Tuning a nanobody against an HNH domain-containing protein

The target is an HNH domain-containing protein from Christensenella, possibly a single domain of it: MKKASTKACEISPEVKRAVAERDGGICVVCGRNVGLPEGHYVPRSKLGMGIPENIVCICRECHEKQHARGCGELVRRRMKEYLEEKYPGFPDEDRVYHKYPEELRL

The starting nanobody, numbered sequentially along its chain, is: QVQLQESGGGLVEAGGSLRLSCLGSGLVSRINRMGWFRQAPGKEREFVASIERYGSSTNYADSVKGRFTISRDNAKNTVYLQMSSLKPEDTAVYYCAGLTYRGILVWGQGTQVTVSS

Folding the sequences together gives this model.
Amino acid sequence: MKKASTKACEISPEVKRAVAERDGGICVVCGRNVGLPEGHYVPRSKLGMGIPENIVCICRECHEKQHARGCGELVRRRMKEYLEEKYPGFPDEDRVYHKYPEELRL
Amino acid sequence: QVQLQESGGGLVEAGGSLRLSCLGSGLVSRINRMGWFRQAPGKEREFVASIERYGSSTNYADSVKGRFTISRDNAKNTVYLQMSSLKPEDTAVYYCAGLTYRGILVWGQGTQVTVSS
């Protein structure tokens, strides 16, 4: 059985389709027509959720750069700017998984 | 800010069906789960059903299992409660609720459902 945090951070097929449609298959970082709906802005390692407000289409090259020393900040900045344009006023803390007490789960 | 607005309530005969809708507006993407509660006169508000915003998890109160179905349309920011085989005991004000990722409940204004015998 998967932990709730793991499930929350996975990108469901429903979300992948929504993100691919939103972004047109274009890498939001470099603009090339090879973006896949798999790019977490807040990374999974920091409990970034698999919701459209945290996911962008990104090509393999830019996705690898996101995690590389030195250039990762620029990639993340562009991803943030794009998501802010799409979802004005969406707070960063809502992109991160927060565990609730069991009695608050519906 | 998230606002929830219910619709679809009304008067129906026992054995009948109704479909409730809950439309979200504002910062609806902050909502992790949506669901329904109900409150009959003189009774406390009780859980009815819930559904994940992104995923397949649903939950139902025992009293409505097999009769009520919760569903969602994320493109319309709407959650539905299909109520079938209605009983007079289902008479209540039905409230839409949303649970944020921060664990805060947001409530709608409610819609009256009355099931006559």
């Amino acid at each position: 059985m998967k932990k709730a945090s793991t499930k929350a951070c996975e990108i469901s097929p429903e979300v992948k389709r929504a993100v691919a449609e939103r972004d047109g298959g274009i890498c939001v970082v470099c603009g090339r027509n090879v973006g896949l709906p798999e790019g977490h802005y807040v990374p999974r390692s920091k409990l970034g959720m698999g919701i459209p407000e945290n996911i962008v289409c990104i090509c393999r090259e830019c996705h690898e750069k996101q995690h590389a020393r030195g250039c990762g900040e620029l990639v993340r900045r562009r991803m943030k700017e794009y998501l802010e344009e799409k979802y004005p006023g969406f707070p960063d803390e809502d992109r991160v998984y927060h565990k609730y007490p069991e009695e608050l789960r519906l | 800010q998230v606002q929830l607005q219910e619709s679809g309530g009304g008067l129906v005969e026992a054995g009948g069906s109704l479909r409730l809708s809950c439309l979200g507006s504002g910062l609806v993407s902050r909502i992790n789960r949506m669901g329904w509660f109900r409150q009959a006169p003189g009774k406390e508000r009780e859980f009815v059903a819930s559904i994940e915003r992104y995923g397949s998890s649903t939950n139902y109160a025992d009293s409505v299992k097999g009769r009520f179905t919760i569903s969602r349309d994320n493109a319309k920011n709407t959650v539905y409660l299909q109520m079938s085989s209605l009983k007079p005991e289902d008479t209540a004000v039905y409230y839409c609720a949303g649970l944020t990722y921060r664990g805060i409940l947001v409530w709608g204004q409610g819609t009256q459902v009355t099931v006559s015998s």

All structures and outcomes here are computed predictions, and real binding may differ.

The starting nanobody has no reliable placement on the target, so its E52 in CDR2 and L99 in CDR3 have no known partners. What does E52F/L99W do? Predicted binding is stronger, and this becomes the working design. W99 lies against target Y100, L104 and L106 and hydrogen-bonds to the L104 backbone, while F52 only grazes target M49. A large aromatic plausibly suits the target's leucine-rich tail, but this round cannot divide the credit between the swaps.

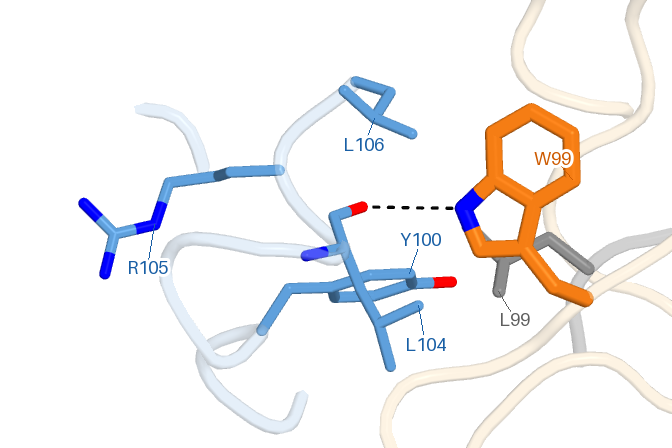
L99W beside target Y100, L104, R105 and L106, with the old side chain gray, the new one orange and target residues blue. Dashes in these pictures mark polar contacts in a single prediction; the text follows the consensus of the predictions, so the two can differ.

Binder Y54, in CDR2, rests on target V15, I51 and P52. Can valine stand in for it, as Y54V? The predicted loss is large, and the model no longer places the nanobody with confidence. Valine is hydrophobic, but probably too short to cover this patch.

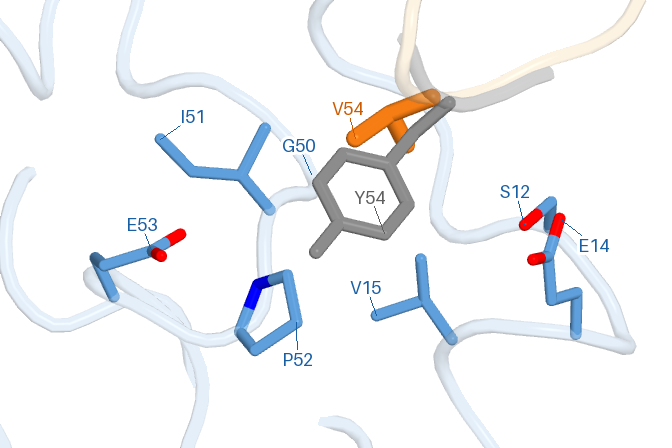
Y54V laid onto the earlier pose, near target E14, V15, I51 and P52.

Binder R33, in CDR1, touches target Y100 and hydrogen-bonds to the L106 backbone. What follows from R33E/Y54G, which reverses that charge and removes the ring lying on target V15, I51 and P52? The pair comes out far behind in the prediction, with no dependable placement. Losing Y54 could be enough, so the glutamate's own effect is unknown.

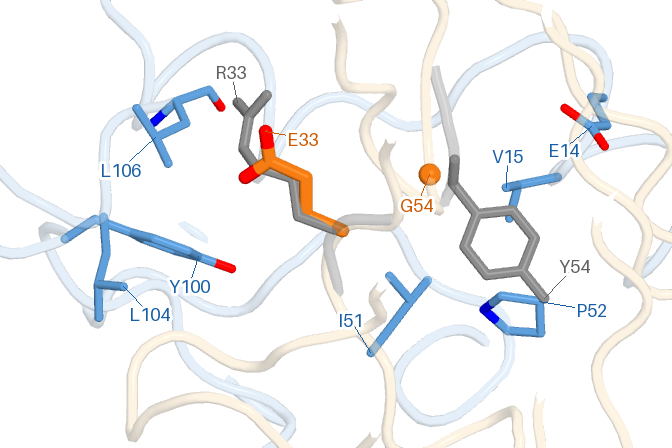
R33E/Y54G laid onto the earlier pose, near target V15, I51, P52, Y100 and L106.

What about R33A alone, giving up the arginine's contacts with target Y100 and L106? It brings a large predicted gain and joins the working design. The nanobody settles differently, with A33 against target L104. Binder F37 and F47 move from target L106 to E103, and the hydrogen bond from binder S50 moves to the E103 backbone. The small side chain probably makes room for the tail to sit better, which would outweigh the arginine's hydrogen bond.

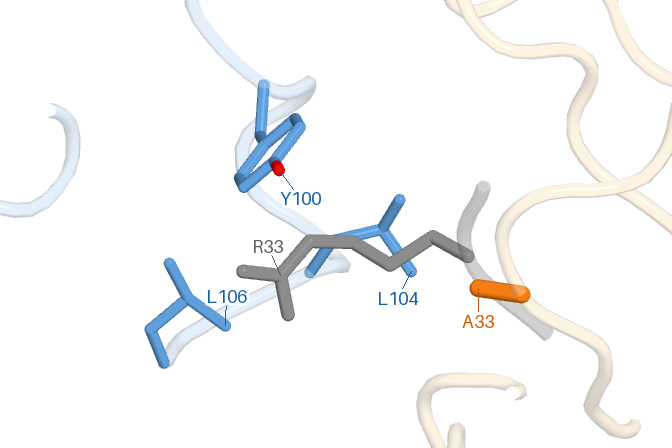
R33A with target Y100, L104 and L106.

Binder S29, in CDR1, only brushes target E53 and F90. How does S29Y fare? Predicted binding is stronger, and the swap is kept. Tyrosine lies against target E53, Y87, P88 and F90 and hydrogen-bonds to the P88 backbone, apparently filling space that serine left empty. Binder R30 trades a hydrogen bond to the target's G89 backbone for a salt bridge with D94, and binder Y54 picks up target E14.

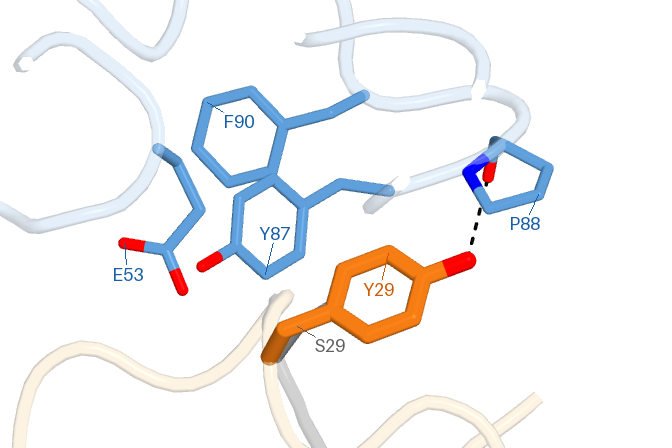
S29Y with target E53, Y87, P88 and F90.

Binder Y54 now covers target E14, V15 and P52. Would a polar side chain serve, as in Y54N? Predicted binding is much weaker. Asparagine keeps only a slight touch on E14. Since valine also fares badly, the site seems to need the ring's breadth, which neither shorter residue supplies.

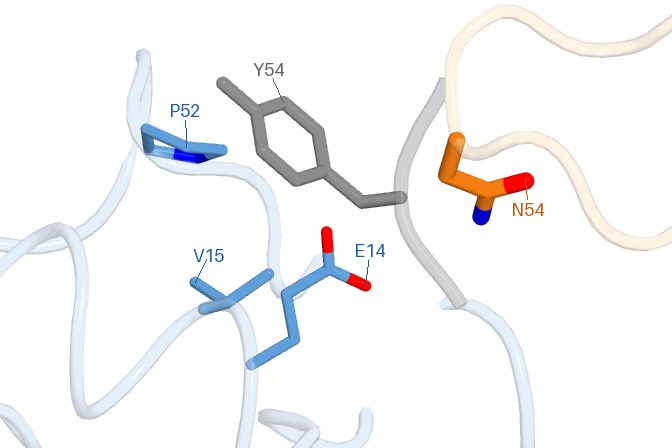
Y54N with target E14, V15 and P52.

Binder A33 sits against target L104. What happens with A33P? It comes out behind in the prediction. Proline touches target Y100 instead, and both the binder S50 bond to the target's E103 backbone and the R30 salt bridge to target D94 disappear. Proline is compact, but its constrained backbone and missing amide hydrogen may disturb how the tail sits.

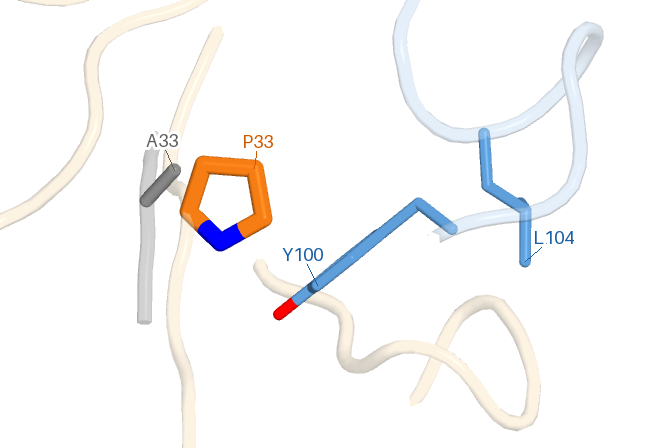
A33P with target Y100 and L104.

Binder N32 in CDR1 skims target Y100, while binder Y101 in CDR3 lies against target M49, I51, F90 and D94. What does N32D/Y101I bring? The result is a large predicted loss. In a rearranged complex, D32 hydrogen-bonds to target Y100, but I101 moves over to target H98, Y100 and P101, and binder R30 loses target F90, P91 and D94. Leaving the hydrophobic patch is a plausible cause, though neither swap is tested alone.

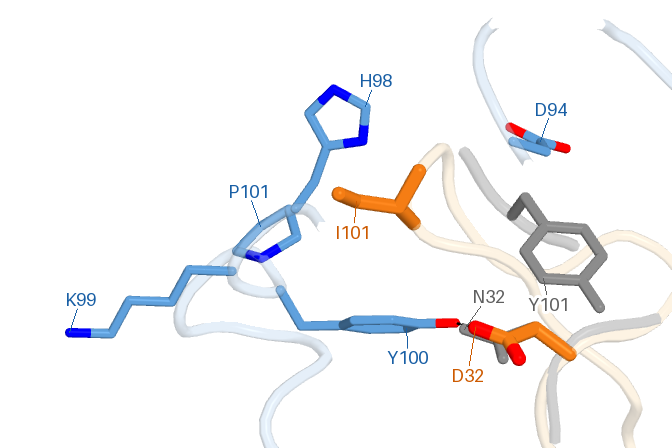
N32D/Y101I, with the old binder laid onto the new pose, near target D94, H98, Y100 and P101.

Binder F52 now nestles among target Y100, L104, R105 and L106. What is the effect of F52P? The design falls far behind in the prediction. Proline makes no consistent contact, the nanobody repositions, and binder A33, F47 and S50 lose their hold on target L104 and E103. The ring probably helps keep the whole tail in place.

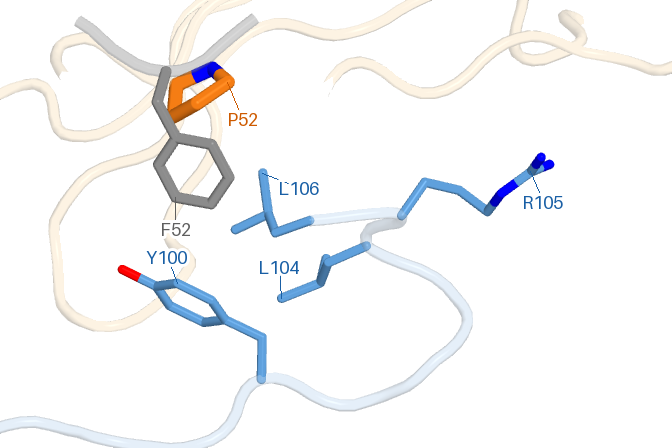
F52P with target Y100, L104, R105 and L106.

Binder N59, in CDR2, hydrogen-bonds to the target's E103 backbone and touches R105. How does N59D change things? Predicted binding is far weaker. Aspartate forms a salt bridge with R105, but the backbone bond goes, as do the contacts of binder A33, F47 and S50 with target L104 and E103. Aspartate lacks asparagine's side-chain hydrogen-bond donor, and the new charge pair may draw the tail out of position.

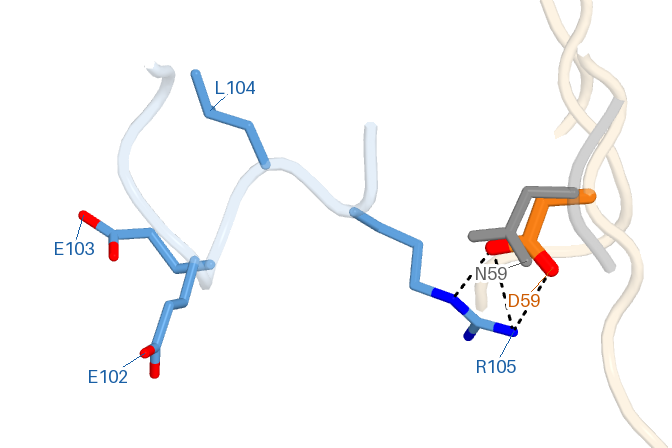
N59D with target E102, E103, L104 and R105.

Binder Y29 meets target E53, Y87, P88 and F90 and bonds to the P88 backbone. What does removing its hydroxyl with Y29F do? A large predicted loss follows. Phenylalanine keeps E53, Y87 and F90 but loses P88 entirely, and binder R30 loses target F90 and D94. The hydroxyl likely helps position this part of CDR1.

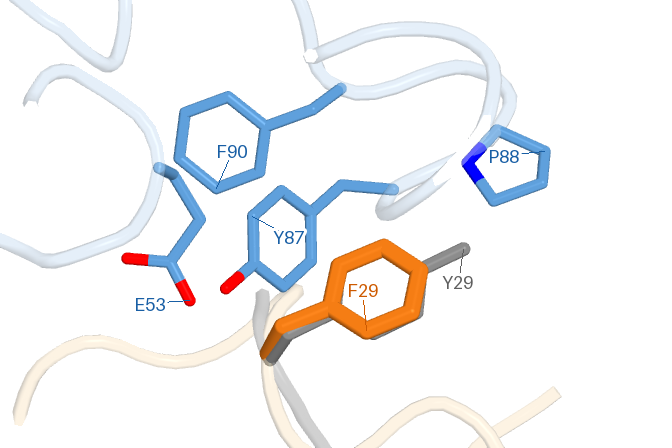
Y29F with target E53, Y87, P88 and F90.

Binder W99 now rests on target P101, E103 and L104. What if W99L restores the starting residue? It comes out far behind in the prediction, showing that tryptophan matters by itself in this design. Leucine touches target Y100, P101 and L104 but misses E103, and binder A33 slips from target L104 to L106. The broad indole probably supports the tail in a way leucine cannot.

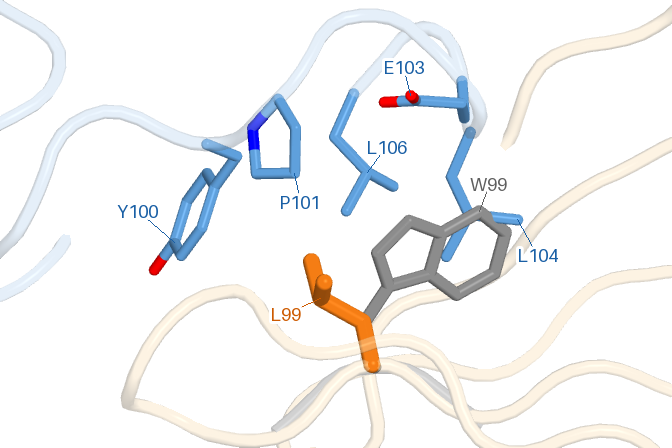
W99L with target Y100, P101, E103, L104 and L106.

And what of F52E, returning glutamate to the place where the ring meets target Y100, L104, R105 and L106? Predicted binding is much weaker, so phenylalanine also counts independently here. The nanobody moves, and glutamate only grazes L106, forming no salt bridge with R105. A carboxylate seems poorly suited to these largely nonpolar surfaces.

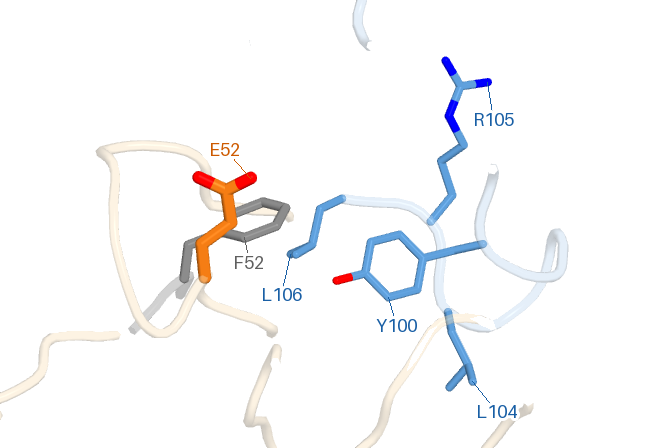
F52E with target Y100, L104, R105 and L106.

Binder Y29 holds target E53, Y87, P88 and F90, and binder W99 holds target P101, E103 and L104. How does Y29R/W99H compare? The predicted loss is large. In the altered complex, arginine touches only Y87, without pairing with E53, and the smaller histidine ring meets target Y100, P101 and L104 but misses E103. Either swap could be responsible.

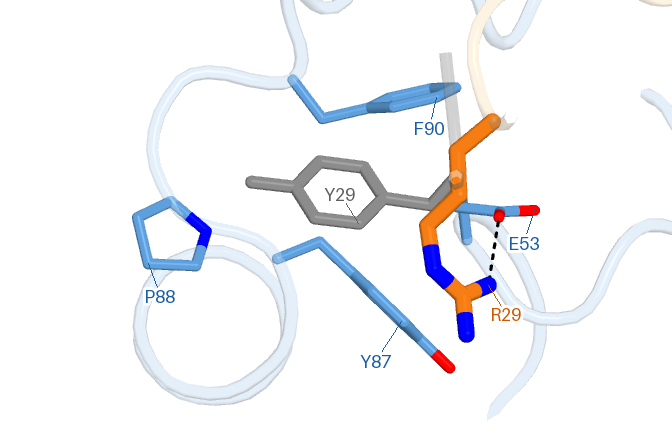
Y29R with target E53, Y87, P88 and F90.

Can a long, charged side chain take over the tryptophan's contacts with target P101, E103 and L104, as W99R? It lands far behind in the prediction. Arginine lies along target Y100, L104 and L106 and hydrogen-bonds to the backbones of both leucines, but the nanobody repositions and binder F47 and S50 lose target E103. The added bonds apparently cannot make up for the displaced tail.

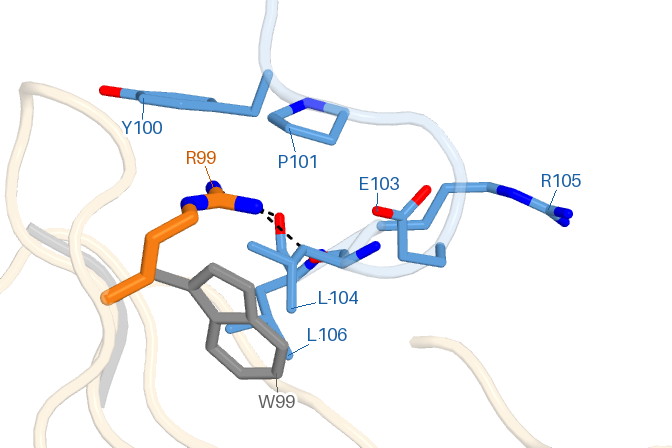
W99R with target Y100, P101, E103, L104 and L106.

Binder F52 contacts target Y100, L104, R105 and L106, and binder Y101 contacts target M49, I51, F90 and D94. What comes of F52L/Y101W? Predicted binding is weaker. The binder sits differently, with leucine keeping only L106, and tryptophan hydrogen-bonding to D94 and touching target H98, away from the hydrophobic patch. Both replacements are nonpolar, so shape probably matters, though their effects cannot be separated.

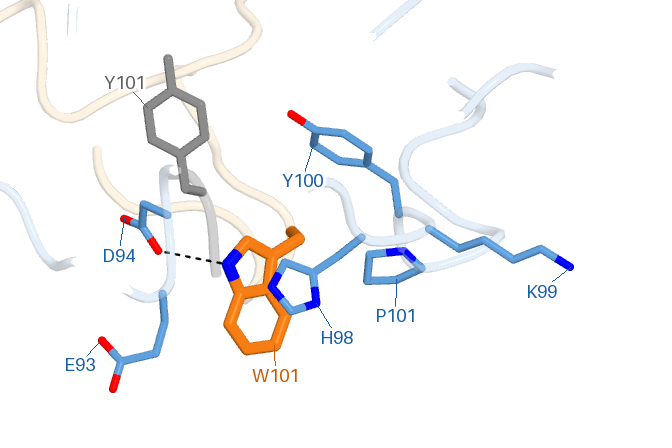
Y101W, with the old binder laid onto the new pose, near target E93, D94, H98 and Y100.

How does a larger ring, Y29W, do where tyrosine meets target E53, Y87, P88 and F90? It gives a large predicted loss. Tryptophan touches the same residues and also hydrogen-bonds to the P88 backbone, so the contacts do not explain the result. That bond alone is evidently not enough, and tyrosine's exact geometry may matter.

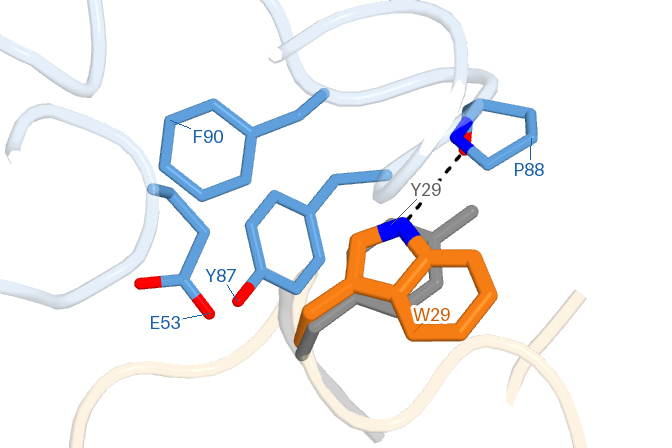
Y29W with target E53, Y87, P88 and F90.

Binder G103, in CDR3, makes only glancing contact with target P101. What does G103P do? Predicted binding is far weaker, and no convincing placement remains. The loop may need a backbone shape that glycine allows and proline forbids.

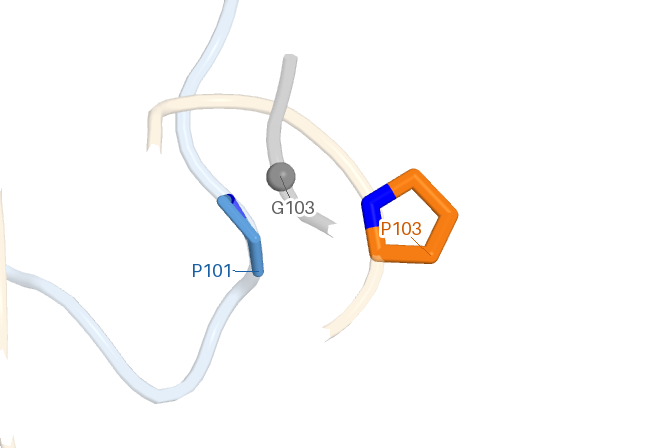
G103P laid onto the earlier pose, near target P101.

Would flexible methionine, W99M, match the tryptophan against target P101, E103 and L104? It comes out far behind in the prediction. Like leucine, it touches target Y100, P101 and L104 and misses E103, while binder A33, F47 and S50 lose their contacts with target L104 and E103. This again suggests a need for the indole's broad, rigid face.

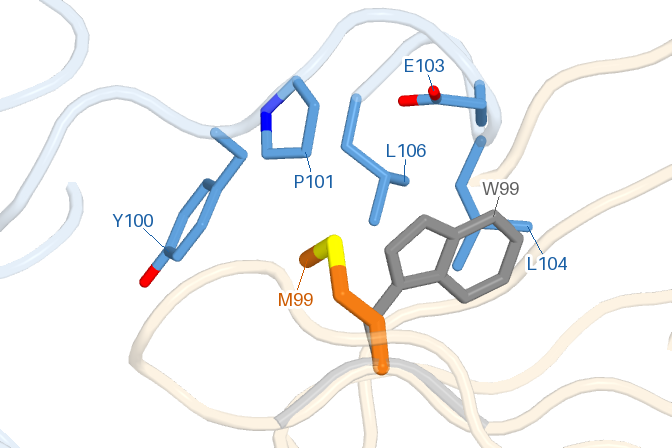
W99M with target Y100, P101, E103, L104 and L106.

The best design overall carries S29Y/R33A/E52F/L99W, has a confidently modelled interface, and comes out far ahead of the start in the prediction: QVQLQESGGGLVEAGGSLRLSCLGSGLVYRINAMGWFRQAPGKEREFVASIFRYGSSTNYADSVKGRFTISRDNAKNTVYLQMSSLKPEDTAVYYCAGWTYRGILVWGQGTQVTVSS

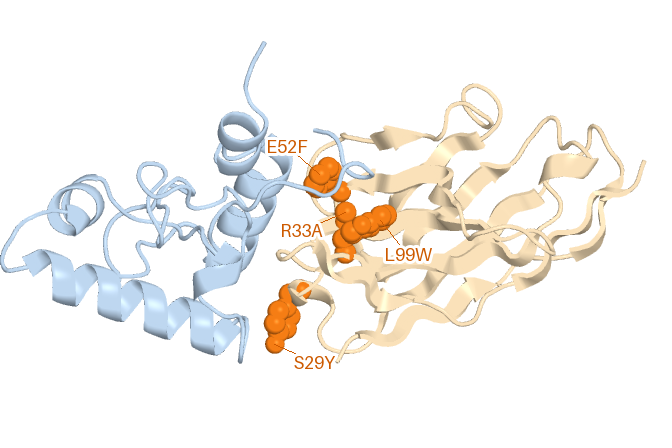
The whole final complex, with the target pale blue, the binder pale orange and side chains that differ from the start as orange spheres.

The predictions favor a binder that cradles the target's tail, Y100 to L106, between phenylalanine at 52 and tryptophan at 99, with a small alanine at 33 leaving room for target L104. Binder F37 and F47 lie against target E103, and S50 and a neutral N59 bond to its backbone.

Beyond the tail, they favor tyrosine at 29 for target Y87, P88 and F90, and at 54 for target E14, V15 and P52. Tyrosine at 101 covers target M49, I51 and F90, though it is only replaced alongside other swaps. Binder R30, R53, R72 and R102 form modelled salt bridges with target D94, E53, E14 and E93 respectively, but none is varied.

The predictions argue against shrinking these aromatics, even to other hydrophobic residues, and against enlarging the ring at 29. They also disfavor arginine at 33 or 99, acidic residues at 52 or 59, and proline at 33, 52 or 103. A new salt bridge or hydrogen bond appears to be a poor trade when it unseats the target's E103 and L104.